Client: The target is Ribonuclease P protein component 2 from unclassified Diapherotrites, possibly just one domain: MNQKKSMNPIPLSLRDKKRYLVFELISEQTLFERDVSFDLKNLLLKLFGELGLSKMNYQFIGFDEKSRKGILKCRHTAVEDLKAGILLLKEVNGVKILPRTLKTSGTVKKAKTFL

The starting nanobody, numbered sequentially along its chain: EVQLVESGGGLVQAGDSLRLSCTASGRTLRLLGMAWFRQAPGKEREFVSVIDFETGITDYADSVRGRFSISADSAKNTVYLQMNSLKPEDTAVYYCAVPASRYDPKTGTSTARVHWGQGTQVTVSS

Co-folded model of the target and the binder:
């Protein structure tokens, strides 16, 4: 008997679902994945704290240095918080950038089609 | 050095509206956006709304979407938060935030920083 299923007021589709957020960093200079990952995490920690970021299930998936597009993973409930953090990213390793959020998907496979 | 001053908070009843302002002063390298956060007693700080000055893109937490509206007057370095249909659950100190960077001459690197205002109290009674 699975009481969690029958007693749960929140549909499973809304609980613990993953989302993959595709973002872009517009810049005239080369951006390195390790710098993007480090600076983005530090900004998110400053905005949301360690507990807040943990509750997002935040994960940096990758950043394509040629296209300057990357993928972040989070809970579906944290997508808007993560977008806010991306929009507030002003530079990476001293290089000015213009951040954009491009797409959100339920799978990493679909997110990679936008790179 | 960036200074942020929030204003417009107060005590209101459920269903009322308030308009918050956040004004940035001091030197800014490039003001690309501002965000509103809020913190209720005993709770963690949570995101409310964000605006990107260059694109005009805005976003909202789900709990306020459709009730709150963010806007900017970039000439005055001021961001507004129009809060309509207020609920007791909106009771919090509201903070504005601006991202910045801090150069560390010892490491030759820059690190992300966030400047926070002092906050303005919003209390919504039922």

Consultant: All structures and binding effects here come from computation rather than measurement.

Client: What happens with valine in place of the nanobody's Glu54 and tyrosine in place of its Pro99?

Consultant: Glu54, in CDR2, grazes target Leu98, while Pro99, in CDR3, rests against target Leu88. Computed binding goes down sharply. The variant has no reliable pose, but tyrosine may be too large for the proline's space.

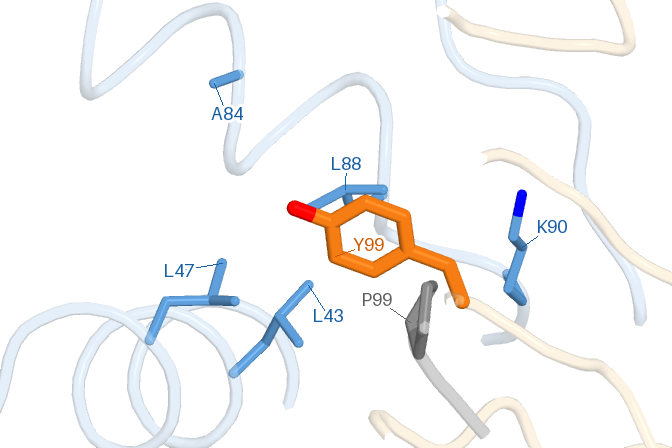
Tyrosine in place of Pro99, overlaid on the parent pose near target Leu43 and Leu88, with old side chains gray, new ones orange and target residues blue. Dashes in these pictures mark polar contacts in a single prediction; the text goes by what most predictions agree on, which may be fewer bonds.

Client: And tyrosine in place of Val50, with tryptophan in place of Pro99?

Consultant: Val50, in CDR2, lies against target Ala84 and Leu88, sharing the latter with Pro99. This ranks far worse, with no dependable pose. Two large aromatics could crowd the same stretch of helix.

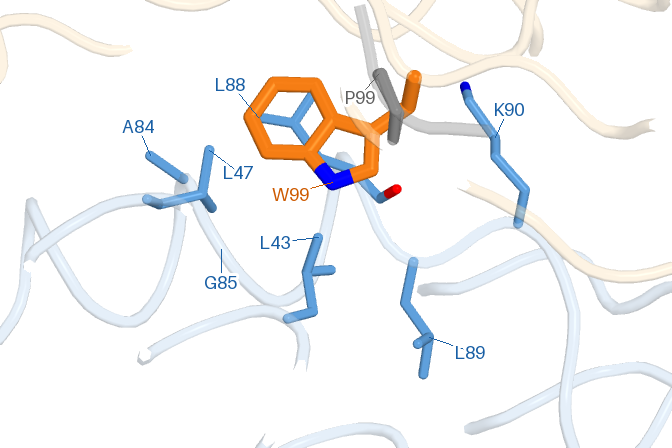
Tryptophan in place of Pro99, overlaid on the parent pose near target Leu43, Leu47 and Leu88.

Client: What about isoleucine in place of Leu29 and leucine in place of Ala35?

Consultant: Both are in CDR1, where Leu29 has no lasting target contact and Ala35 just reaches target Leu88. The pair is predicted to be very harmful. The pose is uncertain, and the contacts don't explain why.

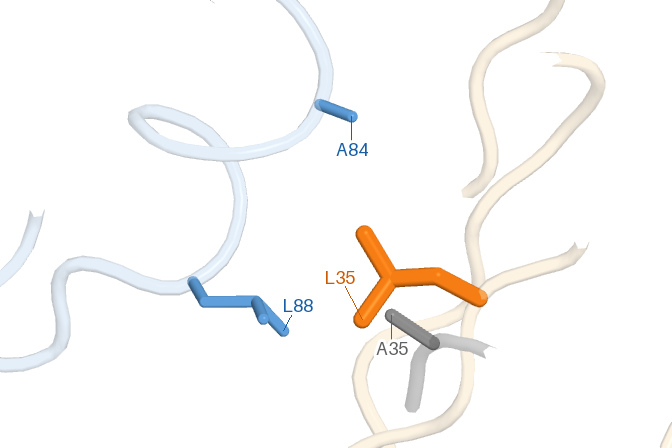
Leucine in place of Ala35, with target Ala84 and Leu88.

Client: How about lysine in place of Thr109 and phenylalanine in place of Ala112?

Consultant: In CDR3, Thr109 brushes target Asn93 and Ala112 sits against target Leu43. The variant ranks worse and cannot be placed reliably. A rigid ring may fit poorly at 112, though the lysine could equally be responsible.

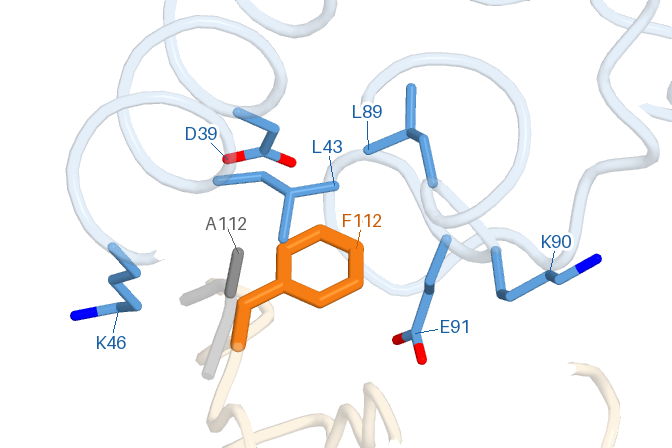
Phenylalanine in place of Ala112, with target Asp39, Leu43 and Glu91.

Client: Suppose we put glycine in place of Leu32 and leucine in place of Pro99?

Consultant: Leu32, in CDR1, leans on target Lys90, and Pro99 on target Leu88. That is computed to be highly unfavorable, leaving no trustworthy pose. Glycine removes a contacting side chain, and both mutations could loosen their loops.

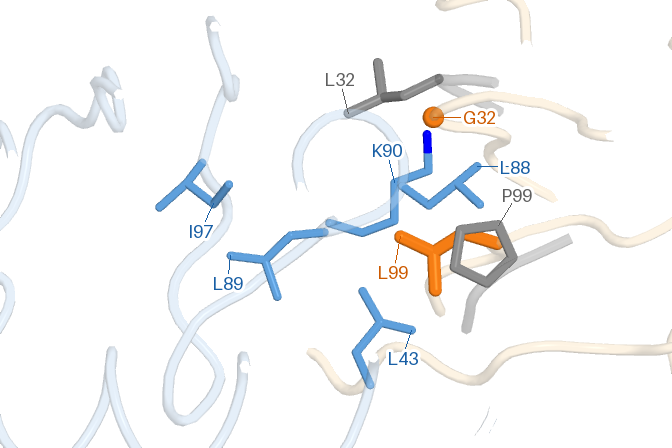
Glycine in place of Leu32 and leucine in place of Pro99, overlaid on the parent pose near target Leu88 and Lys90.

Client: And histidine in place of Leu31, with lysine in place of Pro99?

Consultant: Leu31, in CDR1, makes no consistent target contact; Pro99 meets target Leu88. Computed binding goes down steeply, and the pose is unresolved. Burying a charge beside that leucine would plausibly be costly.

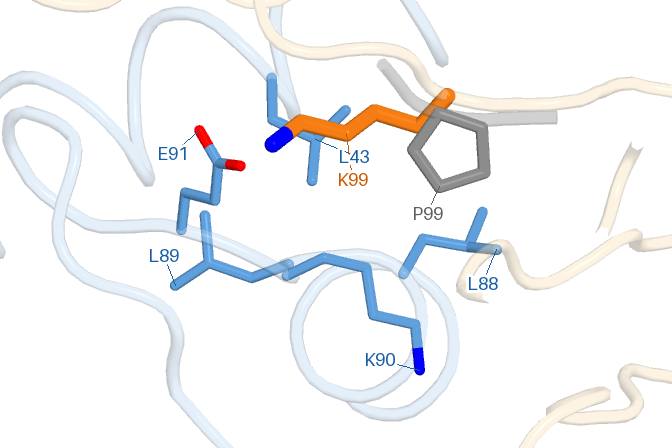
Lysine in place of Pro99, with target Leu43, Leu88 and Lys90.

Client: What of tryptophan in place of Ser110 and leucine in place of Ala112?

Consultant: Ser110, in CDR3, skims target Asp39, Glu91 and Gly94, while Ala112 contacts target Leu43. This ranks much worse, without a settled pose. The added bulk may be more than this part of the loop accommodates.

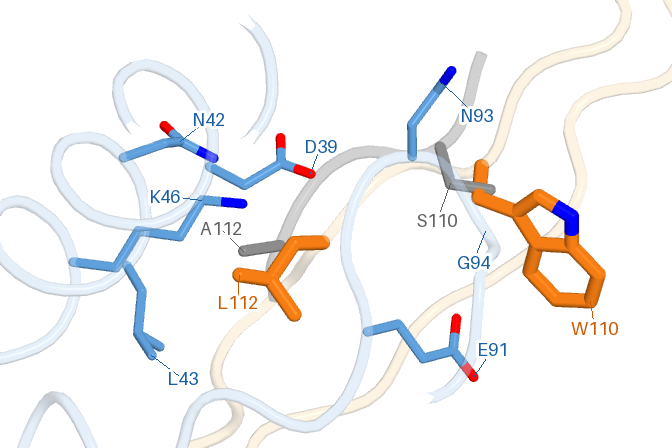
Tryptophan in place of Ser110 and leucine in place of Ala112, with target Asp39, Leu43 and Glu91.

Client: What about arginine in place of Leu32 and leucine in place of Ala112?

Consultant: Leu32 rests on target Lys90, and Ala112 on target Leu43. Computed binding goes up greatly, and this becomes the parent sequence. Arg32 hydrogen-bonds to the backbone of target Lys90 and Ile97 and lies along Lys90 and Lys96. Leu112 contacts target Asp39 and Glu91, and the nanobody's Glu54 gains a salt bridge to target Lys90.

Arginine's reach and hydrogen-bond donors probably suit the exposed loop backbone, despite the nearby lysines. Neither mutation is tested alone, but Leu112 is evidently tolerated here, which points to tryptophan as the previous variant's problem.

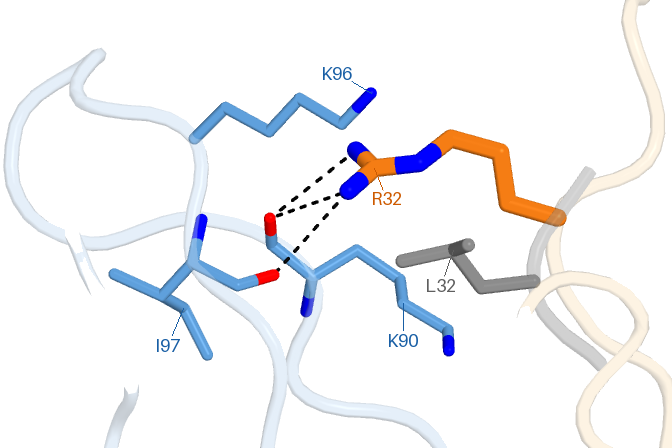
Arginine in place of Leu32, with target Lys90, Lys96 and Ile97.

Client: Next, proline in place of Gly33 and asparagine in place of Ala35?

Consultant: These CDR1 residues both graze target Leu88, and Gly33 also brushes target Lys90. The combination is predicted to be very harmful, with no convincing pose. Proline could distort the backbone, and asparagine brings a polar group toward a hydrophobic surface.

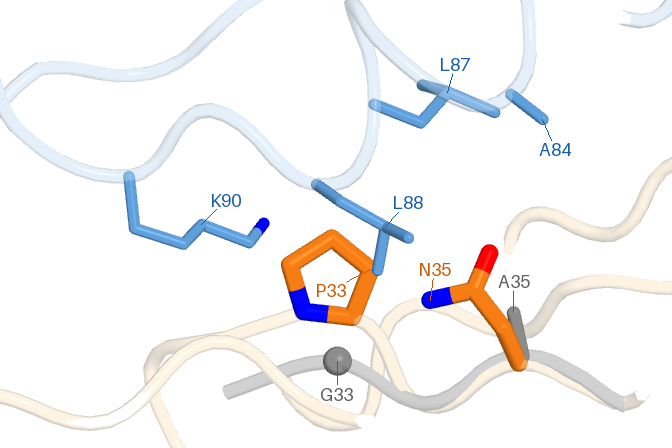
Proline in place of Gly33 and asparagine in place of Ala35, overlaid on the parent pose near target Leu88 and Lys90.

Client: And valine in place of Ala35, with asparagine in place of Val50?

Consultant: Ala35 only skims target Leu88, whereas Val50 now nestles against target Ala84, Leu87 and Leu88. The variant ranks far worse and has no clear placement. An amide at 50 would probably lack hydrogen-bond partners on that nonpolar patch.

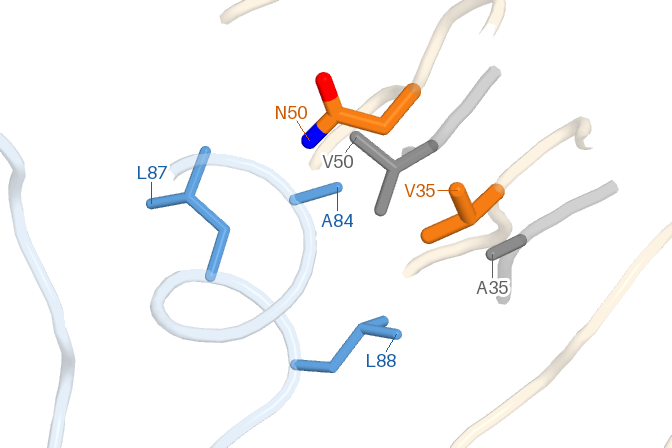
Valine in place of Ala35 and asparagine in place of Val50, with target Ala84, Leu87 and Leu88.

Client: How about isoleucine in place of Val50 and serine in place of Glu54?

Consultant: Val50 covers that same patch, and Glu54 forms the salt bridge with target Lys90. Computed binding goes down a long way, with no reliable pose. Serine cannot keep the bridge, and even one extra carbon at 50 may be too much.

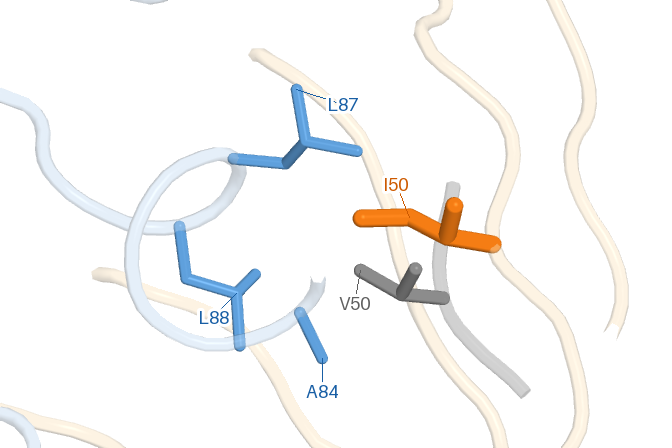
Isoleucine in place of Val50, with target Ala84, Leu87 and Leu88.

Client: What about threonine in place of both Pro99 and Ser110?

Consultant: Pro99 sits on target Leu88, and Ser110 lightly touches target Glu91 and Gly94. This is computed to be strongly unfavorable. Thr99 keeps the Leu88 contact and hydrogen-bonds to its backbone, Thr110 touches what serine did, and Leu112 gains target Leu89.

However, the nanobody's Phe47, Glu54 and Ile57 lose their contacts with target Phe48, Lys90 and Leu87, respectively. Proline may hold CDR3 in a shape that seats the wider interface, which an extra hydrogen bond cannot replace.

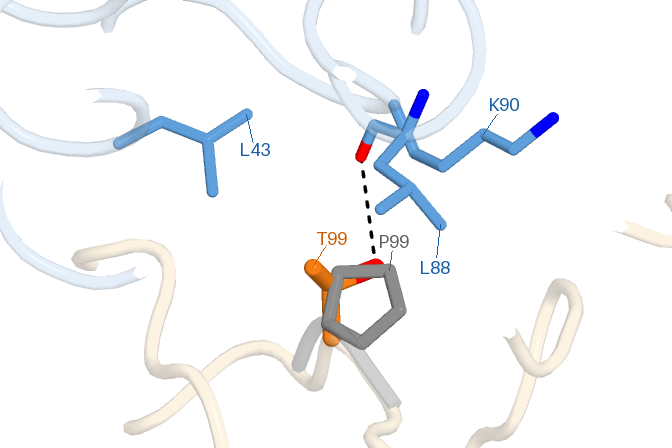
Threonine in place of Pro99, with target Leu43, Leu88 and Lys90.

Client: And isoleucine in place of Ala35, with serine in place of Asp59?

Consultant: Ala35 just reaches target Leu88, and Asp59, in CDR2, sits near the similarly charged target Glu80. The pair is predicted to be helpful and is carried into the parent sequence. Ile35 presses against Leu88, and Ser59 hydrogen-bonds to Glu80.

Elsewhere, the nanobody's Glu44, Asp52 and Pro99 gain contacts with target Lys55, Leu87 and Leu43, respectively, while Arg32 loses some hold on the target loop and Phe47 leaves target Phe48. Relieved repulsion and fuller packing could both contribute. Earlier substitutions at 35 had different partners, so isoleucine's own share is unclear.

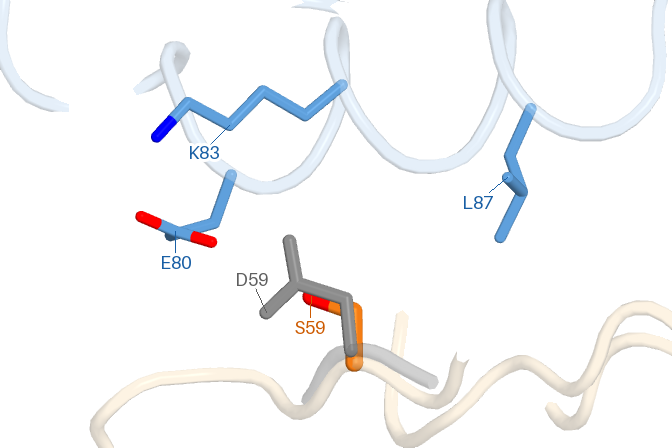
Serine in place of Asp59, with target Glu80, Lys83 and Leu87.

Client: What happens with lysine in place of Arg32 and leucine in place of Asp52?

Consultant: Arg32 hydrogen-bonds to the backbone of target Ile97 and touches the target's own Pro99. Asp52, in CDR2, lies against target Leu87. This ranks far worse, with the pose in doubt. Lysine keeps the charge but may miss arginine's hydrogen-bond geometry, and leucine removes an acid near the target's lysines.

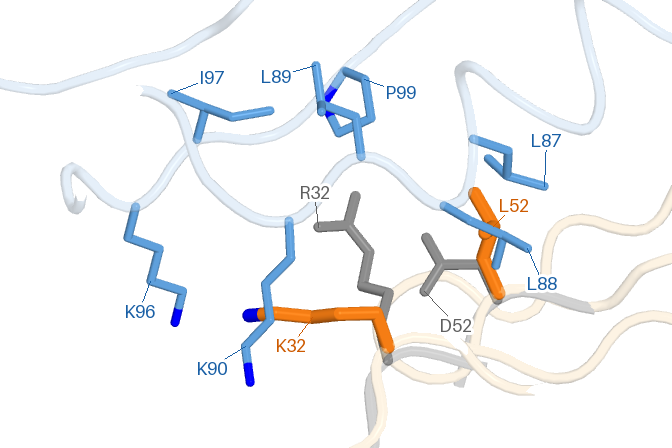
Lysine in place of Arg32 and leucine in place of Asp52, overlaid on the parent pose near target Leu87, Lys90 and Ile97.

Client: And leucine in place of Val50, with serine in place of Glu54?

Consultant: Val50 contacts target Ala84, Leu87 and Leu88; in this parent sequence, Glu54 merely brushes target Leu98. Computed binding goes down heavily, and no dependable pose emerges. With no salt bridge at stake here, a tight fit around valine looks more likely, though serine remains a suspect.

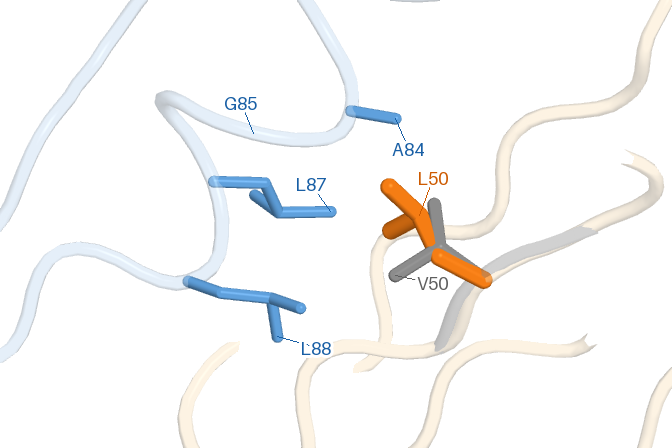
Leucine in place of Val50, overlaid on the parent pose near target Ala84, Leu87 and Leu88.

Client: What about methionine in place of Ser59 and threonine in place of Val114?

Consultant: Ser59 hydrogen-bonds to target Glu80, and Val114, in CDR3, rests against target Lys46 and Leu47. The mutations are predicted to be very harmful, leaving the placement uncertain. Methionine gives up the hydroxyl, while threonine introduces one into a largely nonpolar contact; either could matter.

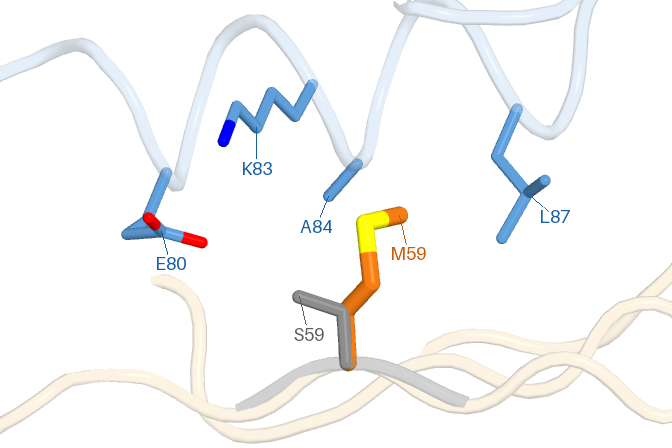
Methionine in place of Ser59, overlaid on the parent pose near target Glu80 and Lys83.

Client: And isoleucine in place of Thr107, with arginine in place of Thr109?

Consultant: Neither CDR3 threonine keeps a regular target contact in the parent sequence. The variant ranks better, and both mutations stay. Ile107 and Arg109 settle against target Phe38, and Arg109 also forms a salt bridge with target Asp39 and a hydrogen bond with target Asn93.

Arg32 regains its contacts with target Lys90 and Lys96, although Val50 and Asp52 leave target Leu87, and Glu44 leaves target Lys55. The gain probably comes from extending the interface with groups that match an aromatic ring and an acid.

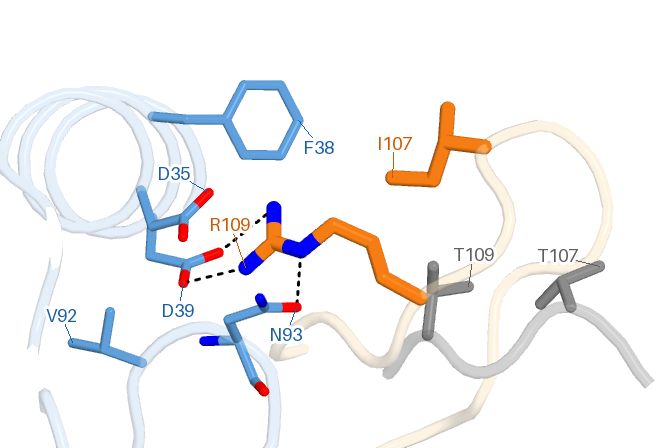
Isoleucine in place of Thr107 and arginine in place of Thr109, with target Phe38, Asp39 and Asn93.

Client: Which design comes out best overall?

Consultant: That last variant, which carries Arg32, Ile35, Ser59, Ile107, Arg109 and Leu112. It ranks far better than the start, and its predicted interface is confident.

Its sequence is: EVQLVESGGGLVQAGDSLRLSCTASGRTLRLRGMIWFRQAPGKEREFVSVIDFETGITSYADSVRGRFSISADSAKNTVYLQMNSLKPEDTAVYYCAVPASRYDPKIGRSTLRVHWGQGTQVTVSS

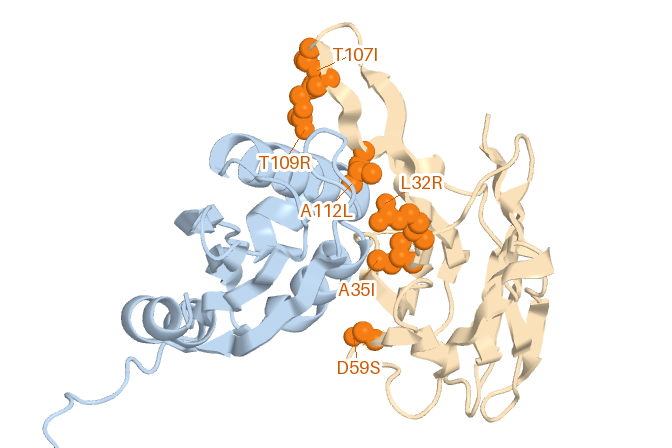
The whole final complex, with the target pale blue, the nanobody pale orange and side chains that differ from the start as orange spheres.

Client: So what does this target want from a binder?

Consultant: The predictions favor closely fitted nonpolar side chains at the center: the nanobody's Ile35, Val50 and Pro99 around target Leu88, and its Phe37, Val114 and Trp116 around target Leu47.

Around that center, they favor matched polar groups. Arg32 bonds to the backbone of target Lys90 and Ile97, the acidic Asp52 and Glu54 pair with target Lys90, and Arg65 pairs with target Glu80, near which a small neutral residue seems preferable at 59. In CDR3, hydrophobic Ile107 meets target Phe38, Arg109 meets target Asp39, and Leu112 meets target Leu89 and Glu91.

They disfavor replacing the nanobody's Pro99, Val50 or Glu54, and putting large aromatics at 110 or 112. Because every variant pairs two mutations, these preferences for individual positions remain inferences.